The target is a NifU family protein from an Actinomycetes bacterium, possibly a single domain of it.

Target sequence: MSEQATLIEGNLTDLSTALAADGYRLSVADVSAHGLRLDIEALSDACPDCLVPPPVMETIVRAAIPDADRFTTIDITYPEAATTHG

Starting antibody Fv, numbered sequentially along each chain: VH: QVQLVQSGAEVKKTGSSVKVSCKASGYDFDKYYTHWVRQAPGQALEWMGHFYIYFDTTKYNDKFKGRVTLTVDRSMSTAYMELSSLRSEDTAMYYCKTSPNFEDYWGQGTMVTVSS VL: DIVMTQSPDSLAVSLGERATINCKSSQSLLSSAYGLGALTWYQQKPGQPPKLLIYWASLLNSGVPDRFSGSGSGTDFTLTISSLQAEDVAVYYCQNYYKHTGTFGQGTKVEIK

Co-folded model of the target and the binder:
């Protein structure tokens, strides 16, 4: 686990805890100099309509991370079960 | 394009059952919830339950006291709602709906009329 | 169960004027993850299925005119039509979807005065 990924996970603790209450697991998939990749995974009892659209989610993630402007891209992978065609 | 096509109108007697079908096309049926909502003439919308195919789970509105059964046929991309022990107050328009990609799609509705 | 109460039951508004519909939930619908209320607004015209207008209390559905707006995040929610058009004559429903319940309000009929 990288130190950058651990710091990002720390910044996202409140969001991650709230998503877990709705049956979703948030994790940091990759951190680079200008890119951040996050995964949202649906657990078996996930709330089907309890996710916001990706642009809204990105806004929330950027607000939680100090100096988030260094990331030109934040890619958030949504679970197939809730929001995508796969 | 996403489309939900429901079976035709039904006329039923009290005490019998009805099974309404909802055939889905234009999206990956296996990955999204199908909800069932009904509306008695001149009345508010009423949520009946949903079937989530991906995890094979269902949730029901307890108001129906176990009279509703939701099932799917994955090979035919079709959802079913069965309502048993019909009463006159079950006379309503029955809708299926789904929300792939944060969009909202409804079937055309199936009128079920229950008489003695 | 969450009870959703709309007010008024009916509303008559002149063309081009503002229409305001209120919805109150018996429990908070606030998502701590997003700071948004888990509340949906539907429009329904006679003989048609409902049409989604707003979700998460304030997010406008694709293709919905920007004269529609929503507000609220806890128990008190408002749907506003800033300048009523003839095509906006309909019944409007709020619905919660917090914790999977899916309960609807009783509806508000909007007519032209």
């Amino acid at each position: 686990m990288s130190e950058q990924a651990t710091l990002i996970e720390g910044n996202l603790t409140d969001l991650s805890t709230a998503l877990a209450a709705d049956g979703y697991r948030l994790s940091v998939a990759d951190v680079s100099a200008h890119g951040l990749r996050l995964d949202i995974e649906a657990l078996s009892d996930a709330c089907p309509d309890c996710l916001v659209p990706p642009p809204v989610m990105e806004t929330i993630v950027r607000a939680a991370i100090p100096d988030a402007d260094r990331f030109t891209t934040i890619d958030i992978t949504y679970p197939e079960a809730a929001t995508t065609h796969g | 394009q996403v489309q939900l096509v429901q079976s035709g109108a039904e006329v039923k007697k009290t005490g019998s059952s009805v099974k309404v079908s909802c055939k889905a096309s234009g999206y990956d049926f296996d990955k999204y919830y199908t909800h069932w909502v009904r509306q008695a003439p001149g009345q508010a919308l009423e949520w009946m339950g949903h079937f989530y195919i991906y995890f094979d789970t269902t949730k029901y509105n307890d108001k129906f006291k176990g009279r509703v059964t939701l099932t799917v046929d994955r090979s035919m991309s079709t959802a079913y709602m069965e309502l048993s022990s019909l009463r006159s107050e079950d006379t309503a328009m029955y809708y299926c709906k789904t929300s792939p990609n944060f969009e909202d799609y409804w079937g055309q509705g199936t009128m079920v009329t229950v008489s003695s | 169960d969450i009870v959703m109460t709309q007010s008024p039951d009916s509303l008559a508004v002149s063309l081009g004027e503002r229409a305001t519909i209120n919805c109150k939930s018996s429990q908070s619908l606030l998502s701590s993850a997003y700071g948004l209320g888990a509340l949906t607004w539907y429009q329904q015209k006679p003989g048609q299925p409902p049409k989604l207008l707003i979700y998460w209390a304030s997010l406008l559905n694709s293709g919905v005119p920007d004269r529609f707006s929503g507000s609220g995040s806890g128990t008190d929610f408002t749907l506003t039509i800033s300048s009523l058009q003839a095509e906006d004559v309909a019944v409007y429903y709020c619905q919660n979807y917090y914790k999977h319940t899916g309960t609807f309000g009783q509806g508000t009929k909007v007519e032209i005065k």

All the structures and effects described here come from computational predictions assessed at the binding interface, not from measurements.

## Variant 1: light Ser31

What does light Ser31→Lys, in CDR-L1, do to the starting design?

It gives a better predicted binder, which becomes the working design. Serine has no stable contact with the target, whereas the long, positive lysine forms a salt bridge with target Asp22. That pairing probably explains the gain, though other contacts also change: light Tyr34 loses target Leu19 and Leu51, light Leu59 gains target Pro53, and heavy Asp28 comes near the similarly charged target Glu80.

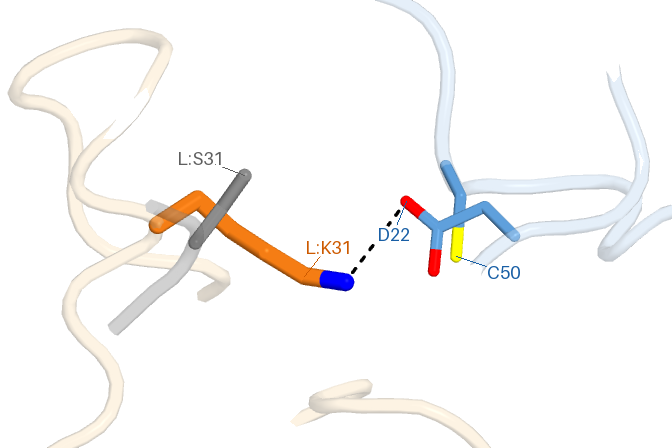
Light Ser31→Lys near target Asp22 and Cys50, with the old side chain gray, the new one orange and target residues blue. Only one of the repeated predictions is pictured each time, with dashes for its possible hydrogen bonds; the text follows the consensus of the predictions, so the two can differ.

## Variant 2: light Thr40 and Trp56

How do light Thr40→Leu, in CDR-L1, and light Trp56→Met, in CDR-L2, fare together?

The pair makes a poorer predicted binder and is dropped. Light position 40 has no lasting target contact either way. Tryptophan lies against target Cys50, Leu51 and Val52 and hydrogen-bonds to the Leu51 backbone, while methionine keeps only Val52. The binding pose also moves, and heavy-chain contacts with target Ala81 and Thr83 disappear. Losing the ring is the likelier cause, but this variant cannot separate the mutations.

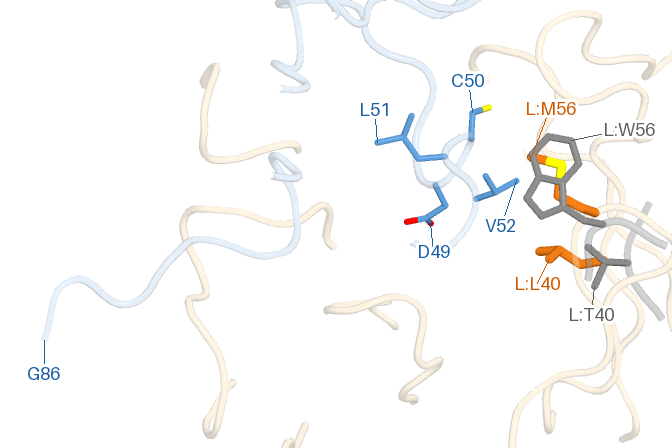
Light Trp56→Met and Thr40→Leu, with target Asp49, Cys50, Leu51, Val52 and Gly86.

## Variant 3: heavy Ser99

What follows from heavy Ser99→Thr, in CDR-H3?

Predicted binding is about the same, so serine stays. Serine rests against target Thr84 and His85, while the branched threonine only grazes target Asp49, and heavy Phe102 loses target Thr83. The contacts do not explain why these losses cost so little.

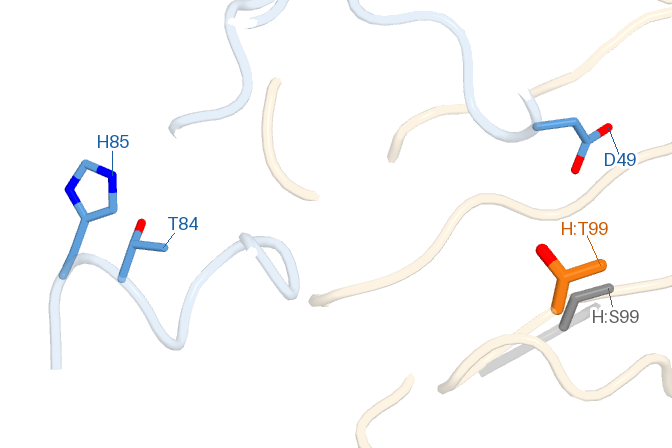
Heavy Ser99→Thr, with target Asp49, Thr84 and His85.

## Variant 4: light Trp56

What happens with light Trp56→Phe alone?

This variant is a poorer predicted binder, and the working design keeps tryptophan. Phenylalanine still covers target Cys50, Leu51 and Val52, but has no ring NH to donate to the Leu51 backbone. Light Leu59 also loses target Pro53. Methionine lacks that hydrogen bond too, suggesting that this loop rewards a donor as well as a broad nonpolar surface.

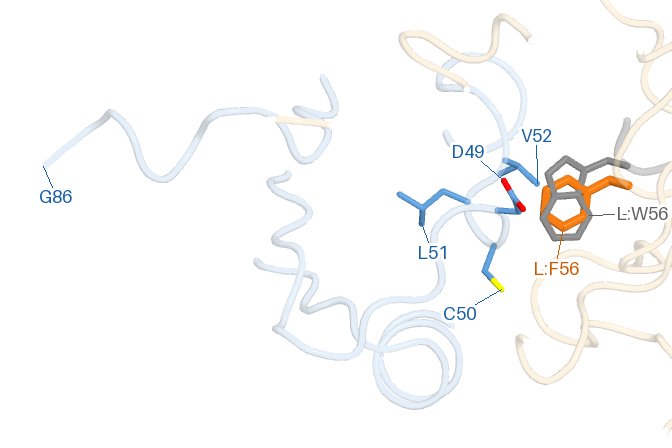
Light Trp56→Phe, with target Asp49, Cys50, Leu51, Val52 and Gly86.

## Variant 5: heavy Lys31

How does heavy Lys31→Asn, in CDR-H1, affect the design?

The result is a comparable predicted binder, and it is not adopted. Lysine lies along target Glu80 and forms a salt bridge with it; the shorter, neutral asparagine merely brushes target Glu80 and Ala81. This charge pair apparently contributes little, perhaps because water competes for both partners.

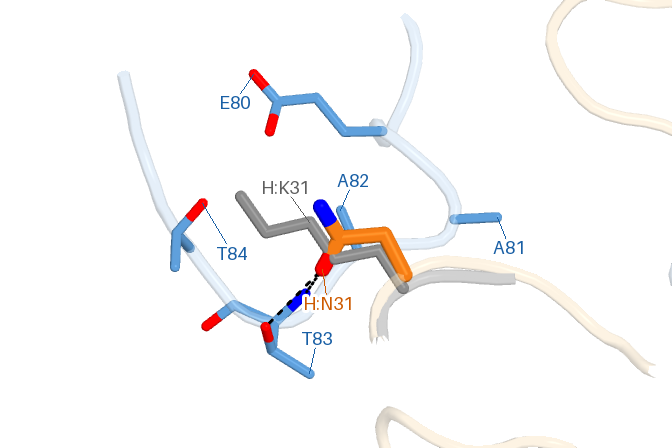
Heavy Lys31→Asn, with target Glu80 through Thr84.

## Variant 6: heavy Tyr54

What is the effect of heavy Tyr54→Phe, in CDR-H2?

Predicted binding hardly moves, and tyrosine remains. Neither ring holds a contact with the target, so removing the hydroxyl breaks no interface bond. Heavy Asp28 is no longer close to target Glu80, but easing that possible repulsion brings no evident benefit.

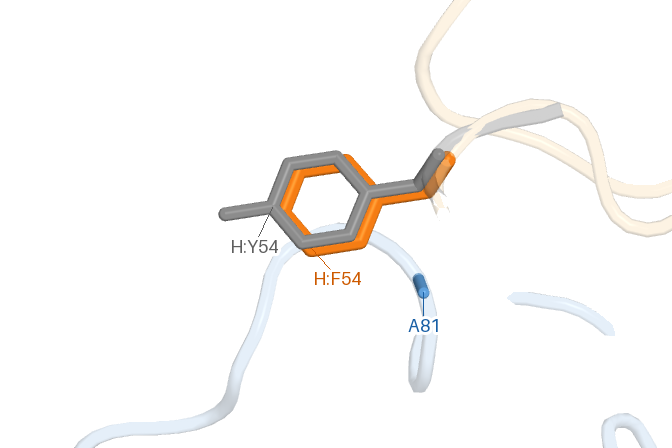
Heavy Tyr54→Phe, with target Ala81.

## Variant 7: light Tyr34

How does the design respond to light Tyr34→Arg, in CDR-L1?

It becomes a far poorer predicted binder, and the mutation is discarded. Tyrosine hydrogen-bonds to the backbone of target Cys50 and nestles against target Val52, Met57 and Ile60. With arginine, the complex cannot be placed reliably, so its contacts are unknown. A charged side chain plausibly suits this hydrophobic patch badly.

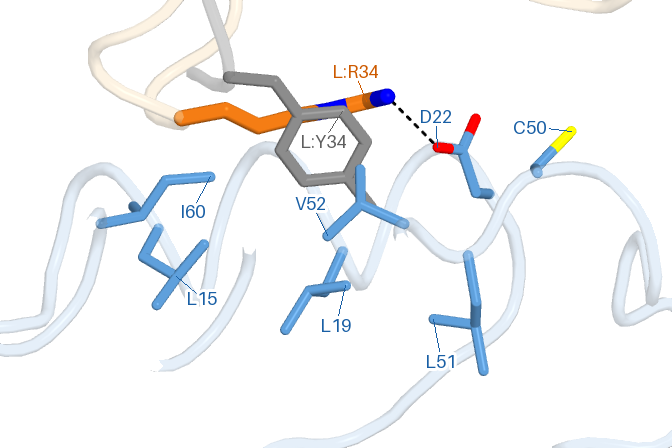
Light Tyr34→Arg, with target residues including Cys50, Leu51, Val52 and Ile60.

## Variant 8: light Tyr34

And what about light Tyr34→Val?

Valine also yields a far poorer predicted binder, so tyrosine stays. It still touches target Val52 and Ile60, but loses Met57 and the hydrogen bond to the Cys50 backbone. Hydrophobicity alone seems insufficient: both substitutions point to a need for tyrosine's combination of reach, aromatic surface and hydroxyl.

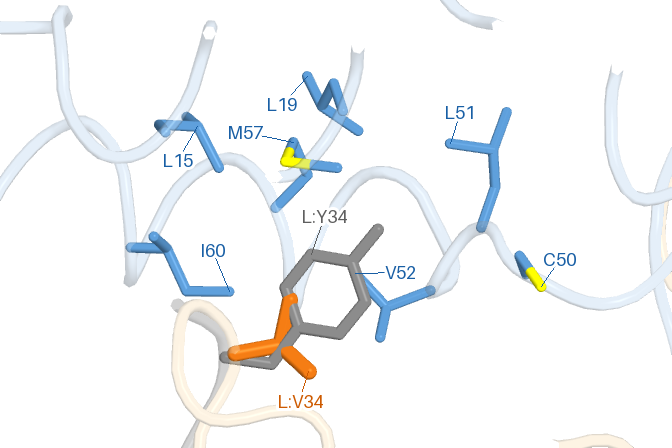
Light Tyr34→Val, with target residues including Cys50, Val52, Met57 and Ile60.

## Variant 9: light Tyr55

What comes of the framework mutation light Tyr55→Ser?

The variant is neither a better nor a poorer predicted binder, and is set aside. Tyrosine leans on target Pro53, while the small serine makes no consistent contact. Aromatic rings often pair well with proline, but this pairing appears dispensable.

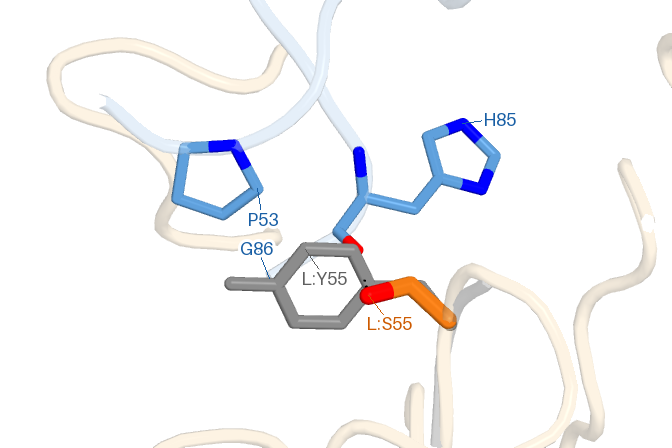
Light Tyr55→Ser, with target Pro53, His85 and Gly86.

## Variant 10: heavy Glu103

What does heavy Glu103→Asn, in CDR-H3, change?

Predicted binding stays level, and glutamate is retained. It only skims target His85, and asparagine has no regular target contact. Removing the negative charge probably matters little because the side chain is hardly engaged.

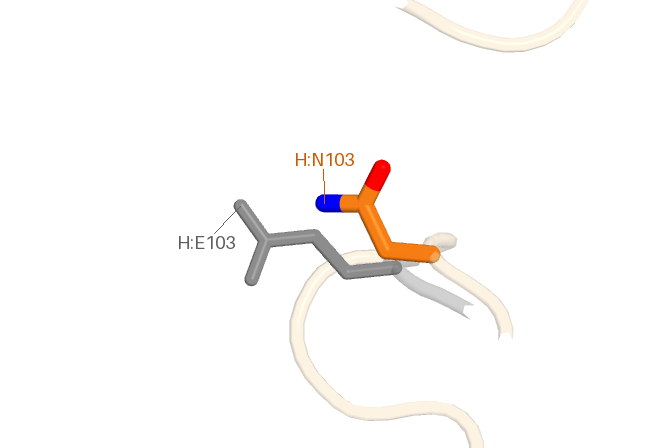
Heavy Glu103→Asn, with no target residue close enough to be drawn.

## Variant 11: light Leu59

How does light Leu59→Ile, in CDR-L2, compare with the working design?

It is a similar predicted binder and is not carried forward. Leucine touches target Pro53 and Val56; isoleucine, equally large but branched nearer the backbone, keeps only Pro53. The Val56 contact seems to add little.

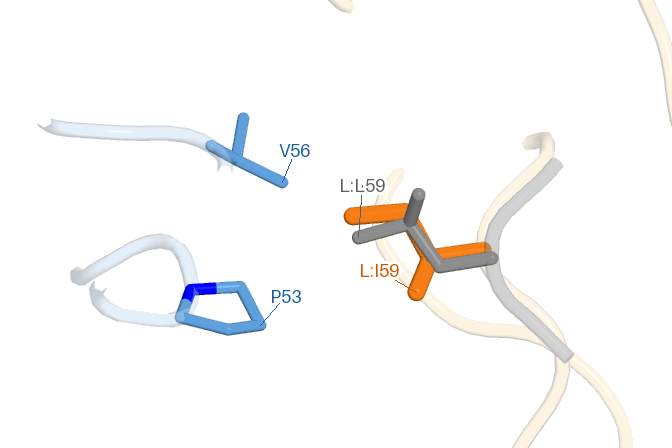
Light Leu59→Ile, with target Pro53 and Val56.

## Variant 12: light Gly102

What results from light Gly102→Arg, in CDR-L3?

A better predicted binder results, and it becomes the working design. Glycine has no side chain and no persistent target contact, whereas arginine hydrogen-bonds to the backbone of target Pro48. Its length and donor groups suit a backbone carbonyl, and its charge may also complement the neighboring target Asp49.

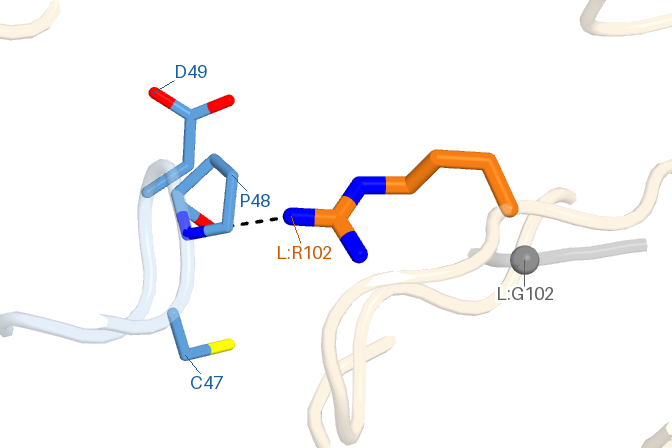
Light Gly102→Arg, with target Cys47, Pro48 and Asp49.

## Variant 13: heavy Tyr33 and light Ala33

What happens when heavy Tyr33→Phe, in CDR-H1, accompanies light Ala33→Val, in CDR-L1?

Together they make a better predicted binder, and both enter the working design. Heavy Tyr33 touches target Pro48 and hydrogen-bonds to the target Ala46 backbone; phenylalanine gives up that bond but sits against Ala46, Pro48 and Ala81. Light Ala33 only grazes target Leu15, Ala18 and Ile60, while the larger valine settles onto Leu15 and Ala18. Heavy Thr57 also gains a hydrogen bond to the target Ser44 backbone. Closer nonpolar fit may explain the gain, but neither mutation can be credited alone.

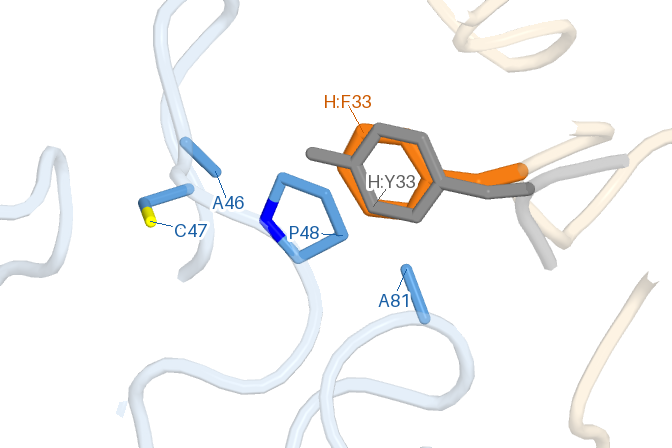
Heavy Tyr33→Phe, with target Ala46, Cys47, Pro48 and Ala81.

## Variant 14: heavy Tyr32

How does heavy Tyr32→His, in CDR-H1, turn out?

There is little difference in predicted binding, so tyrosine is kept. It contacts target Glu80 and Ala81, whereas the smaller histidine reaches only Glu80. Either ring appears adequate here.

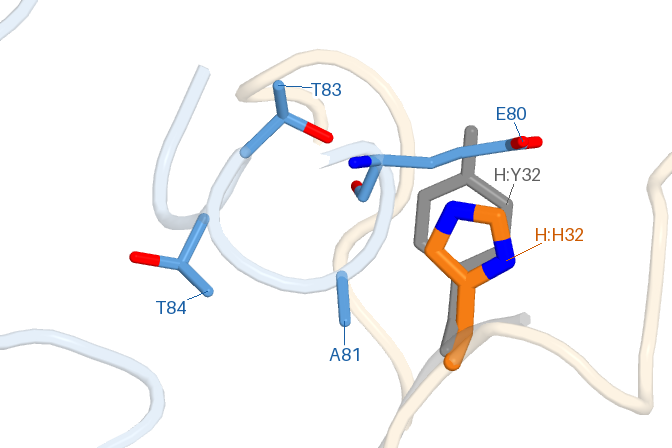
Heavy Tyr32→His, with target Glu80, Ala81, Thr83 and Thr84.

## Variant 15: heavy Ser99

What does heavy Ser99→Thr do in the current working design?

Again it gives a comparable predicted binder and is left out. Serine now touches target Thr84 and hydrogen-bonds to the target His85 backbone; threonine makes only glancing contact with target Asp49, Thr83 and His85. Serine's contacts look more substantial, yet evidently offer no clear advantage.

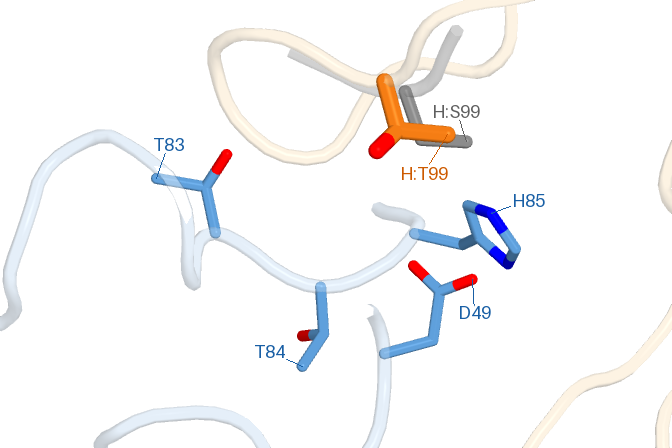
Heavy Ser99→Thr, with target Asp49, Thr83, Thr84 and His85.

## Variant 16: heavy Tyr52 and Glu103

What is the joint effect of heavy Tyr52→Phe, in CDR-H2, and heavy Glu103→Ser, in CDR-H3?

Predicted binding is essentially unchanged, and neither mutation is kept. Both rings at heavy position 52 meet target Ala81. Heavy Glu103 now has no stable target contact, and serine only brushes target His85. Elsewhere, heavy Phe102 gains target Val52 while heavy Phe33 loses target Ala81. Neither the tyrosine hydroxyl nor the acid seems important, though opposing effects could cancel.

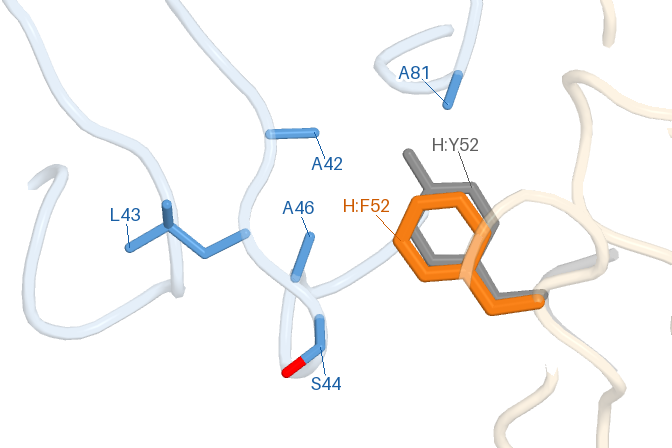
Heavy Tyr52→Phe, with target Ala42, Leu43, Ser44, Ala46 and Ala81.

## The resulting design

The best design overall is variant 13, which carries light Ser31→Lys, Ala33→Val and Gly102→Arg, plus heavy Tyr33→Phe. It is a far better predicted binder than the starting design, and its interface is modelled with confidence.

Final sequence: VH: QVQLVQSGAEVKKTGSSVKVSCKASGYDFDKYFTHWVRQAPGQALEWMGHFYIYFDTTKYNDKFKGRVTLTVDRSMSTAYMELSSLRSEDTAMYYCKTSPNFEDYWGQGTMVTVSS VL: DIVMTQSPDSLAVSLGERATINCKSSQSLLKSVYGLGALTWYQQKPGQPPKLLIYWASLLNSGVPDRFSGSGSGTDFTLTISSLQAEDVAVYYCQNYYKHTRTFGQGTKVEIK

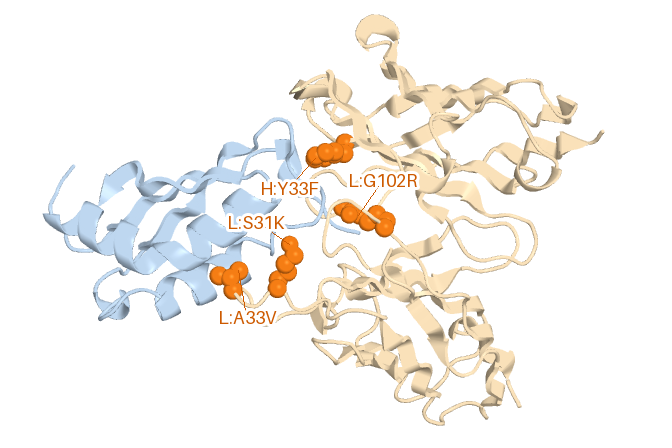
The whole final complex, with the target pale blue, the binder pale orange and the side chains that differ from the start as orange spheres.

## What this target wants

The predictions favor aromatic side chains that can also hydrogen-bond to the backbone of the target's Cys50–Val52 loop. Light Tyr34 is the most sensitive position tested, bonding to target Cys50 while covering Val52, Met57 and Ile60. Light Trp56 plays a similar part at target Leu51.

Around these anchors, the predictions favor long, positive side chains: light Lys31 opposite target Asp22, and light Arg102, which in the final model bonds to the target Pro48 backbone and forms a salt bridge with Asp49. They also favor, as a pair, nonpolar light Val33 against target Leu15 and Ala18 and heavy Phe33 against target Ala46, Pro48 and Ala81. Heavy Phe55, on target Ala42–Ser44, and heavy Phe102, on target Pro54, Tyr78, Thr83 and Thr84, supply further aromatic contact, though neither is tested by mutation.

Heavy positions 31, 32, 52, 54, 99 and 103 and light positions 55 and 59 tolerate the substitutions tried, without predicted gain. What the predictions argue against is a charged or small side chain at light position 34, and giving up tryptophan's hydrogen-bonding ring at light position 56.